A nanobody against an arthropod peptidyl-tRNA hydrolase

The starting design is a 118-residue nanobody modelled against a helix of an arthropod peptidyl-tRNA hydrolase and the strands beside it. All structures and binding effects described here are computed predictions, not measurements.

Target sequence: MSKETVKSAERIVQYILVRSDLFTKLKWPKGAVMAQACHASNAVLHMFRDDTHVKEYLSDVDNMTTVILGGESESALLELQTRLQGVIDHKLWIEQPEGIVTALATKPYPKSIVAPYFTPFKTLK

Starting nanobody: EVQLQASGGGLVQPGGSLRLSCAASGIIFGILAMSWYRQAPGKQREVVATIFSDGSTYYQDSVEGRFTISRDMAKNTVYLQMNSLKPEDTAVYFCNALKRGRELIDYWGQGTQVTVSS

Folding the sequences together gives this model.
């Protein structure tokens, strides 16, 4: 047996940035804010459903890892999208009827690939 | 409909400066951000700088400290002040406006050539 062939599998993770000012300024109910993360996540998983990382992520639905972080404003989410464009597949959620950006969810990725883009943000709370 | 008119490109020596202008007209309410992109021959278009409606800014790492994006809200015009220009800044520069809607909508201006050469 060889222990060197048993490497730590890098965790496939999904990152989600949710606007914290939905709580603090717009006074949205907690359930409405949580729904934004769900919308973004469902949309991105559907959009990229044929992707290898998405298939791996969904192949063991009892062990999915999701990281939810807070952005302070609509512009913070738009800035993150600018940094991700062309590099990290993602979905920006626009809530109707208000027409406001509320959440951004990445496609699932190996953590080392996606996590560096999220270092400016803290856990939601 | 948003219309964008870009100007200010030209030929400049390394270390020189240029100022690009982008005037927005038409139905301009709901613009969330205005950006400058650039595209060098054989390369993909890339974002250079963005100014968001709340006044915050973003810069690509390679231009931060040398380029400054600003706006004149009375004229609906965005500027890119480019200092300490390098040959690698040579590209066609495009103005972009991102507008709120059911989907976010990008509007593009015509490109303006910037050439940095001795």
């Amino acid at each position: 047996m060889s222990k060197e062939t048993v490497k730590s599998a890098e965790r496939i993770v999904q990152y989600i940035l949710v606007r914290s000012d939905l709580f603090t300024k717009l006074k949205w109910p907690k359930g409405a804010v949580m729904a934004q993360a769900c919308h973004a996540s469902n949309a991105v998983l559907h959009m990229f459903r044929d992707d290898t990382h998405v298939k791996e992520y969904l192949s063991d639905v009892d062990n999915m890892t999701t990281v939810i972080l807070g952005g302070e404003s609509e512009s913070a989410l738009l800035e993150l999208q600018t940094r991700l464009q062309g590099v990290i597949d993602h979905k920006l959620w626009i809530e109707q009827p208000e027409g406001i950006v509320t959440a951004l969810a990445t496609k699932p990725y190996p953590k080392s690939i996606v996590a560096p883009y999220f270092t400016p943000f803290k856990t939601l709370k | 409909e948003v219309q964008l008119q870009a100007s200010g490109g030209g030929l400049v020596q390394p270390g020189g400066s240029l100022r690009l202008s982008c005037a927005a007209s038409g139905i301009i309410f709901g613009i969330l951000a205005m950006s400058w992109y650039r595209q060098a021959p054989g390369k993909q278009r890339e974002v250079v700088a963005t100014i968001f409606s709340d006044g915050s800014t973003y810069y690509q790492d390679s231009v931060e400290g040398r380029f400054t994006i600003s706006r004149d809200m009375a004229k609906n015009t965005v500027y890119l002040q480019m200092n300490s220009l390098k040959p690698e800044d040579t590209a066609v520069y495009f103005c972009n406006a991102l507008k709120r809607g059911r989907e976010l909508i990008d509007y593009w201006g015509q490109g303006t050539q910037v050439t940095v050469s001795s």

Numbering runs sequentially along each chain and follows no antibody scheme. In the binder's CDR2, Phe52 lies against target Ser75, Leu78 and Glu79, Asp54 hydrogen bonds to target Ser75, and Tyr58 covers target Glu79, Thr82 and Arg83. On the same helix, Leu32 of CDR1 meets target Leu78, and framework Val47 meets target Thr82. In CDR3, Arg100 forms a salt bridge with target Glu74 and a hydrogen bond to the backbone of target Gly99, while Leu104 rests on target Ile94. Each candidate adds a binder mutation to the best design so far, called the reference.

1. Tyr58 to Phe leaves predicted affinity severely compromised. The tyrosine lies across target Glu79, Thr82 and Arg83, whereas the mutant cannot be placed reliably on the target. Only a hydroxyl is removed, which suggests that this group matters, though the starting contacts do not show why.

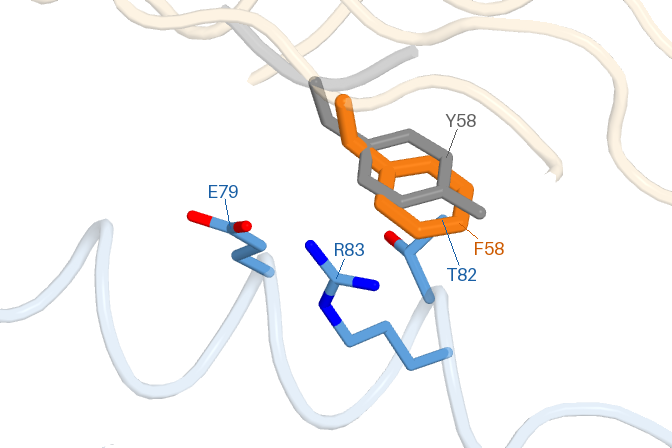
Tyr58 to Phe, with the old side chain in gray, the new one in orange, and target Glu79, Thr82 and Arg83 in blue. Throughout, dashed lines are the polar contacts of just the one model drawn; only those that persist from model to model count as bonds in the text.

2. After Phe52 to Ile, modelled binding moves upward. Isoleucine keeps the contacts with target Ser75 and Leu78 and gives up Glu79. Binder Tyr37 gains a hydrogen bond to the backbone of target Thr82 and touches Gln85, and binder Val47 reaches target Arg83, while binder Tyr58 leaves Thr82 and Arg83. A smaller hydrophobic side chain may let the framework settle against the helix. This candidate becomes the reference.

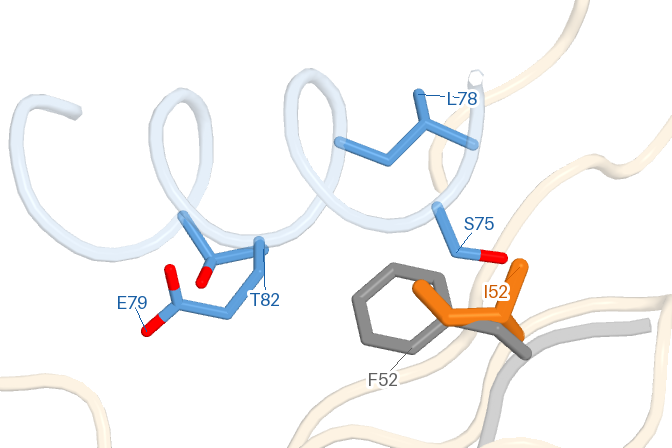
Phe52 to Ile beside target Ser75, Leu78, Glu79 and Thr82.

3. With Asp106 to Tyr in CDR3, binding is expected to decrease. Aspartate hydrogen bonds to target Gln85, and tyrosine both bonds to and leans on target Gln81 and Gln85. However, binder Glu103 loses its salt bridge with target Lys91, and binder Leu104 loses Gln81. The local gain apparently costs more elsewhere in the loop, and Asp106 stays.

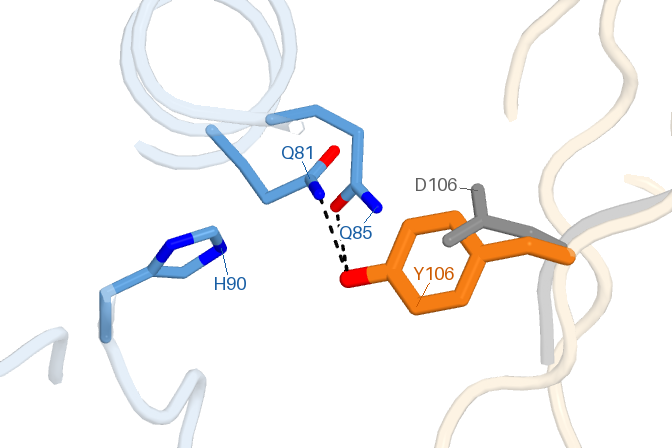
Asp106 to Tyr with target Gln81, Gln85 and His90.

4. For Tyr58 to Trp, predicted affinity is far poorer. In the reference, the tyrosine touches target Glu79; with tryptophan, no dependable binding mode emerges. Since both a smaller and a larger ring fare badly, aromatic character alone seems insufficient here.

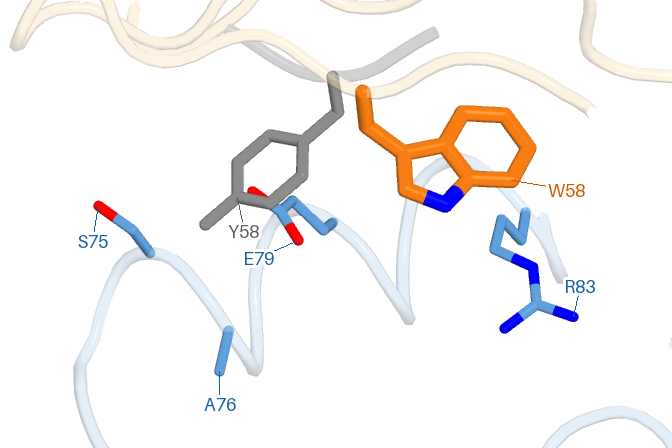
Tyr58 to Trp near target Ser75, Ala76, Glu79 and Arg83.

5. Thr57 to Ile in CDR2 moves computed binding upward. Neither side chain makes lasting contact with the target, but the neighbouring binder Ser56 gains a hydrogen bond to target Ser75. The benefit is probably indirect, perhaps through the way the loop sits. The reference now carries both Ile52 and Ile57.

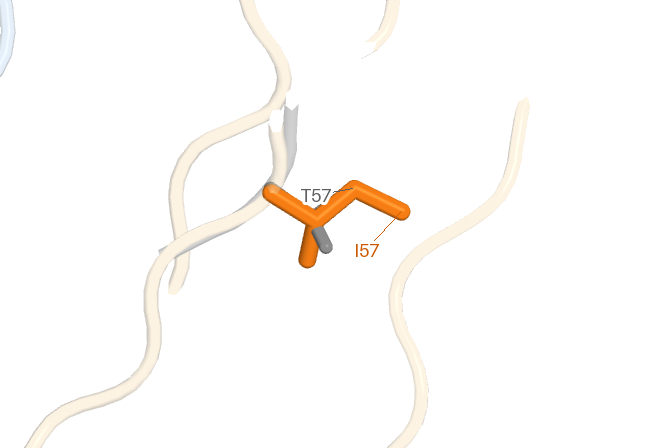
Thr57 to Ile, with no target residue close enough to draw.

6. With Ile52 to Tyr, binding is expected to fall sharply. The ring adds target Glu79 to the existing contacts with Ser75 and Leu78, and binder Asp54, Leu98 and Arg102 also gain contacts. Yet the hydrogen bonds from binder Tyr37 to target Thr82 and from binder Tyr58 to target Ser75 disappear, and binder Val47 leaves target Arg83. This undoes framework contacts that arrived with isoleucine, suggesting that a bulky ring hinders that fit.

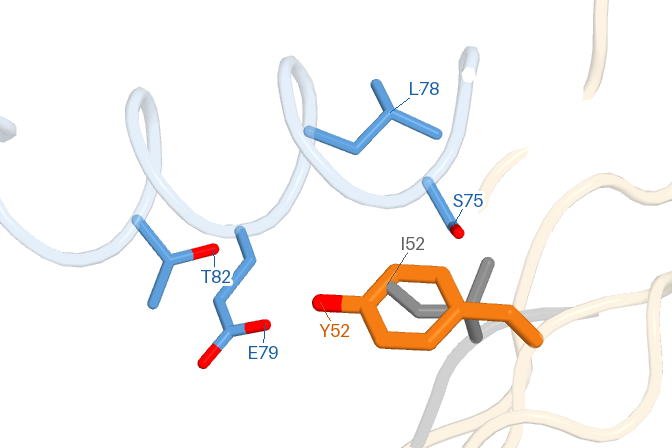
Ile52 to Tyr against target Ser75, Leu78, Glu79 and Thr82.

7. Asp106 to Tyr, now made in the reference carrying Ile57, reduces predicted affinity. Tyrosine again engages target Gln81 as well as Gln85, and binder Leu104 again loses Gln81. The salt bridge is not lost this time, so competition with Leu104 is the likelier common cause.

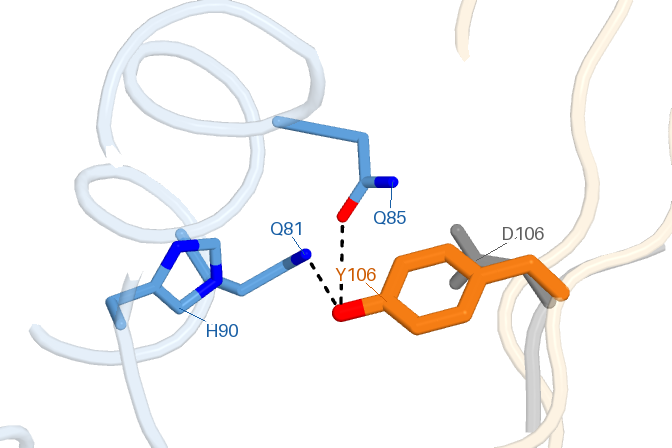
Asp106 to Tyr alongside target Gln81, Gln85 and His90.

8. After Arg100 to Leu, modelled binding moves steeply downward. Leucine touches target Ile94 but cannot replace arginine's salt bridge to target Glu74 or its hydrogen bond to the Gly99 backbone. Binder Glu103 and Leu104 also lose target Lys91 and Gln81, respectively, although binder Asp106 adds contact with target Gln85. The long, positively charged side chain appears to anchor CDR3.

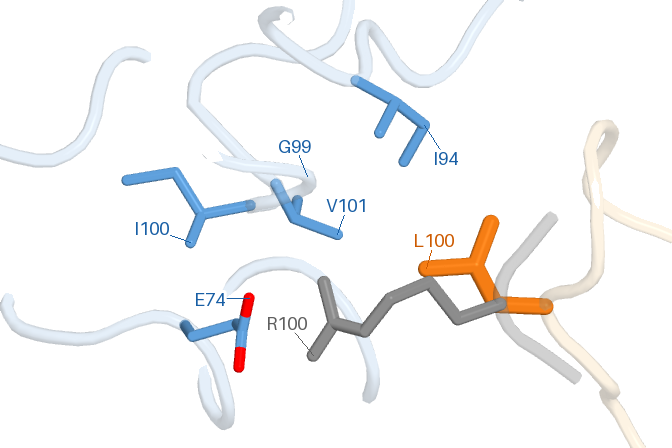
Arg100 to Leu among target Glu74, Ile94, Gly99, Ile100 and Val101.

9. With Ala33 to Gly in CDR1, binding is expected to decrease greatly. Neither residue consistently touches the target, yet the nanobody changes position. Direct contacts do not explain this; glycine may loosen the backbone or remove internal support.

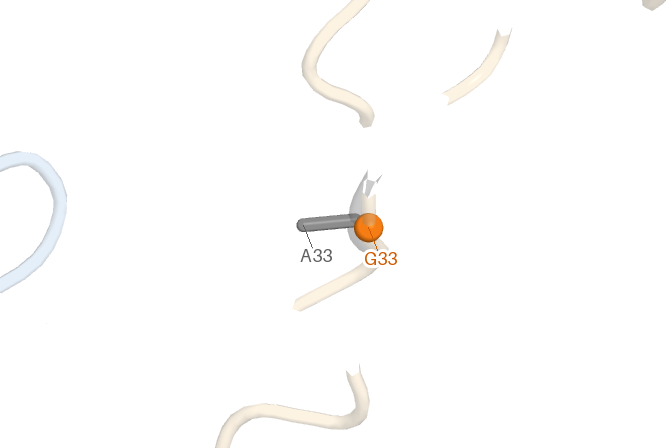
Ala33 to Gly, with no target residue within drawing distance.

10. For Ile28 to Leu, also in CDR1, predicted affinity is heavily compromised. Isoleucine has no regular partner on the target, but the mutant's placement becomes uncertain. The contacts offer no explanation, though side-chain branching could matter to the shape of the loop.

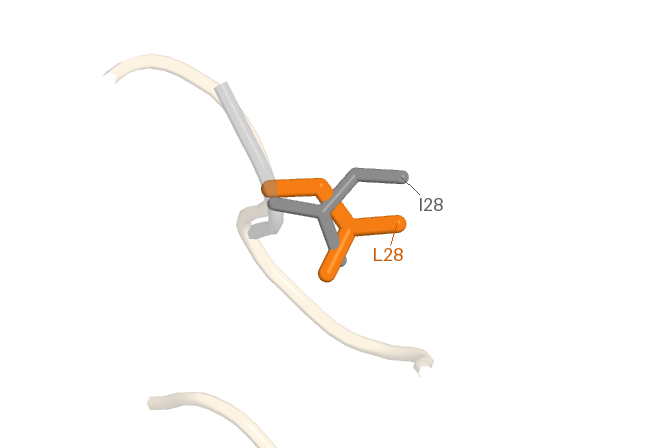
Ile28 to Leu, with the variant overlaid on the reference pose and no target residue near enough to show.

11. Arg102 to His in CDR3 sends computed binding far downward. Arginine only grazes target Ile94 and Gln96, and histidine holds no lasting contact. The nanobody shifts, and the salt bridge between binder Glu103 and target Lys91 breaks, so the arginine may help position its neighbour.

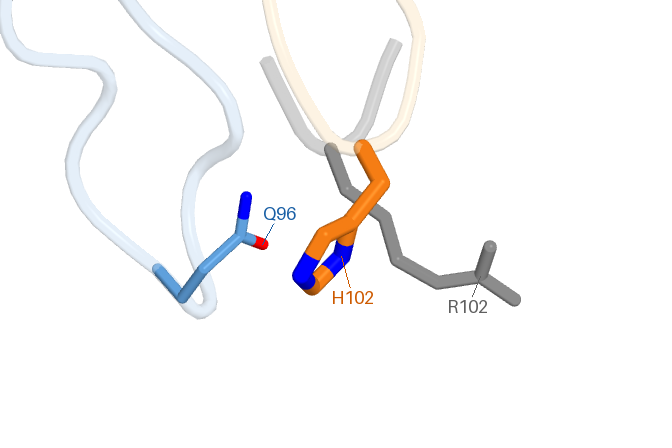
Arg102 to His near target Gln96.

12. With Leu104 to Lys, binding is expected to weaken. Leucine nestles against target Gln81 and Leu92, while lysine finds no stable partner. The binder moves: its Ile52 leaves target Ser75, its Arg100 no longer rests on target Gly99, and its Glu103 loses target Lys91. A charged side chain seems poorly suited to this packing site.

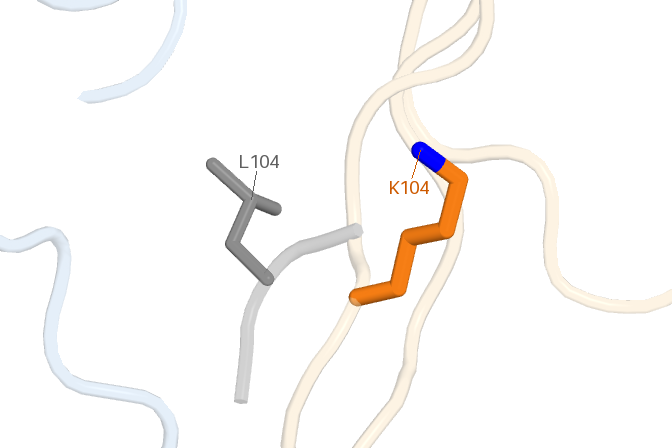
Leu104 to Lys, with the old binder overlaid on the new pose and no target residue close enough to draw.

13. Ile52 to Arg makes predicted affinity much poorer. Isoleucine fits against target Ser75 and Leu78, whereas the arginine variant yields no trustworthy complex. Both length and charge are plausible liabilities beside the target's leucine.

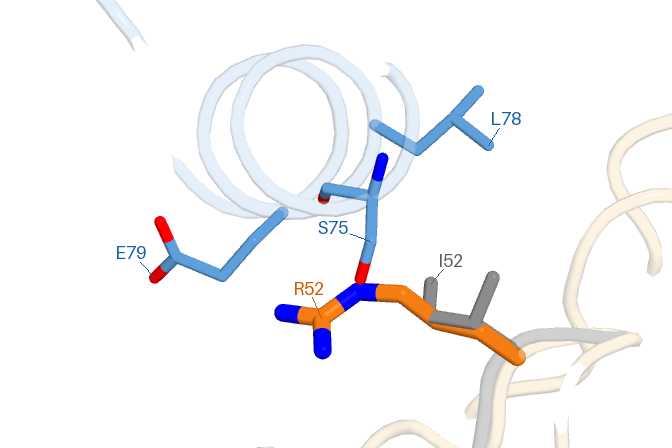
Ile52 to Arg, overlaid on the reference pose, with target Ser75, Leu78 and Glu79.

14. After Ile52 to Asn, modelled binding drops far below the reference. The fit against target Ser75 and Leu78 gives way to an uncertain placement. Asparagine is roughly isoleucine's size but polar, which suggests that this position needs hydrophobicity as well as compactness.

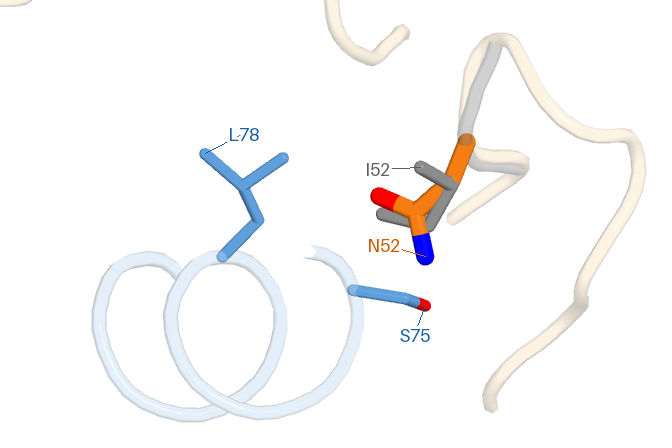
Ile52 to Asn, overlaid on the reference pose, with target Ser75 and Leu78.

15. With Ser56 to Gly in CDR2, binding is expected to decrease sharply. Serine's hydrogen bond to target Ser75 is lost, and glycine merely brushes target Pro116 in a shifted complex. Binder Tyr58 also loses its hydrogen bond to Ser75. The missing hydroxyl and the added flexibility may both contribute.

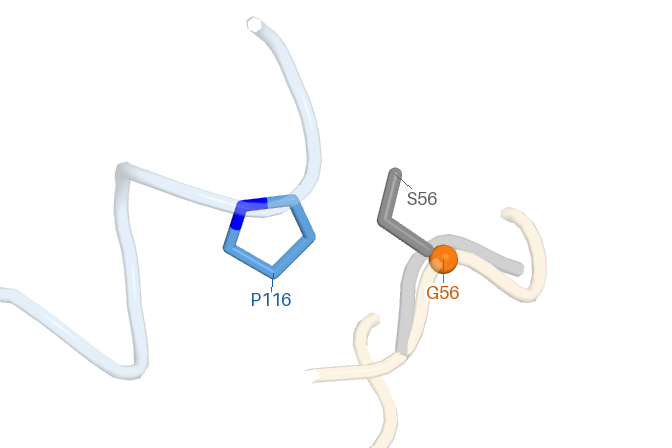
Ser56 to Gly, with the old binder overlaid on the new pose, near target Pro116.

The best design overall carries Phe52 to Ile and Thr57 to Ile. It is predicted to bind far better than the starting design, and its interface is modelled with confidence.

Final nanobody: EVQLQASGGGLVQPGGSLRLSCAASGIIFGILAMSWYRQAPGKQREVVATIISDGSIYYQDSVEGRFTISRDMAKNTVYLQMNSLKPEDTAVYFCNALKRGRELIDYWGQGTQVTVSS

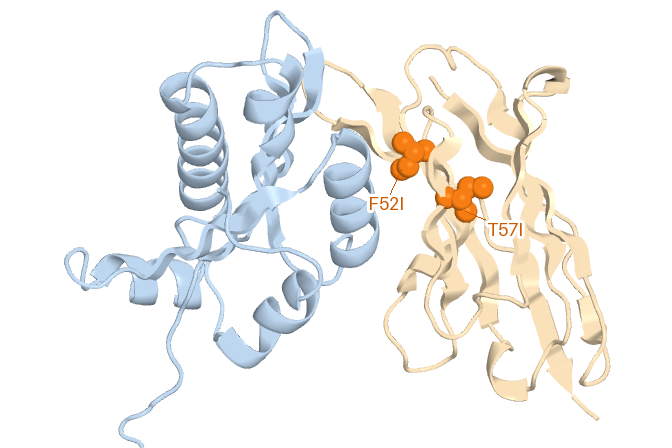
The final complex, with the target in pale blue, the binder in pale orange, and the side chains that differ from the start as orange spheres.

Along the target helix, the predictions favor a compact hydrophobic residue at binder position 52, where isoleucine joins binder Leu32 against target Leu78. They favor hydroxyl-bearing Ser56 and Tyr58 on the binder, both hydrogen bonded to target Ser75, with isoleucine between them at position 57. Binder Tyr37, Val47 and Thr50 gather around target Thr82, though no mutation tests them.

In CDR3, the predictions favor a positive Arg100 facing target Glu74, a hydrophobic Leu104 against target Gln81 and Leu92, and a small polar Asp106 at target Gln85. The salt bridge from binder Glu103 to target Lys91 also seems worth preserving, since several poorer candidates lose it. The predictions disfavor aromatic, charged or polar residues at binder position 52, Phe or Trp at 58, Tyr at 106, and Gly at 33 or 56. They also favor keeping binder Ile28 and Arg102, where even modest changes are costly despite little or no direct contact with the target.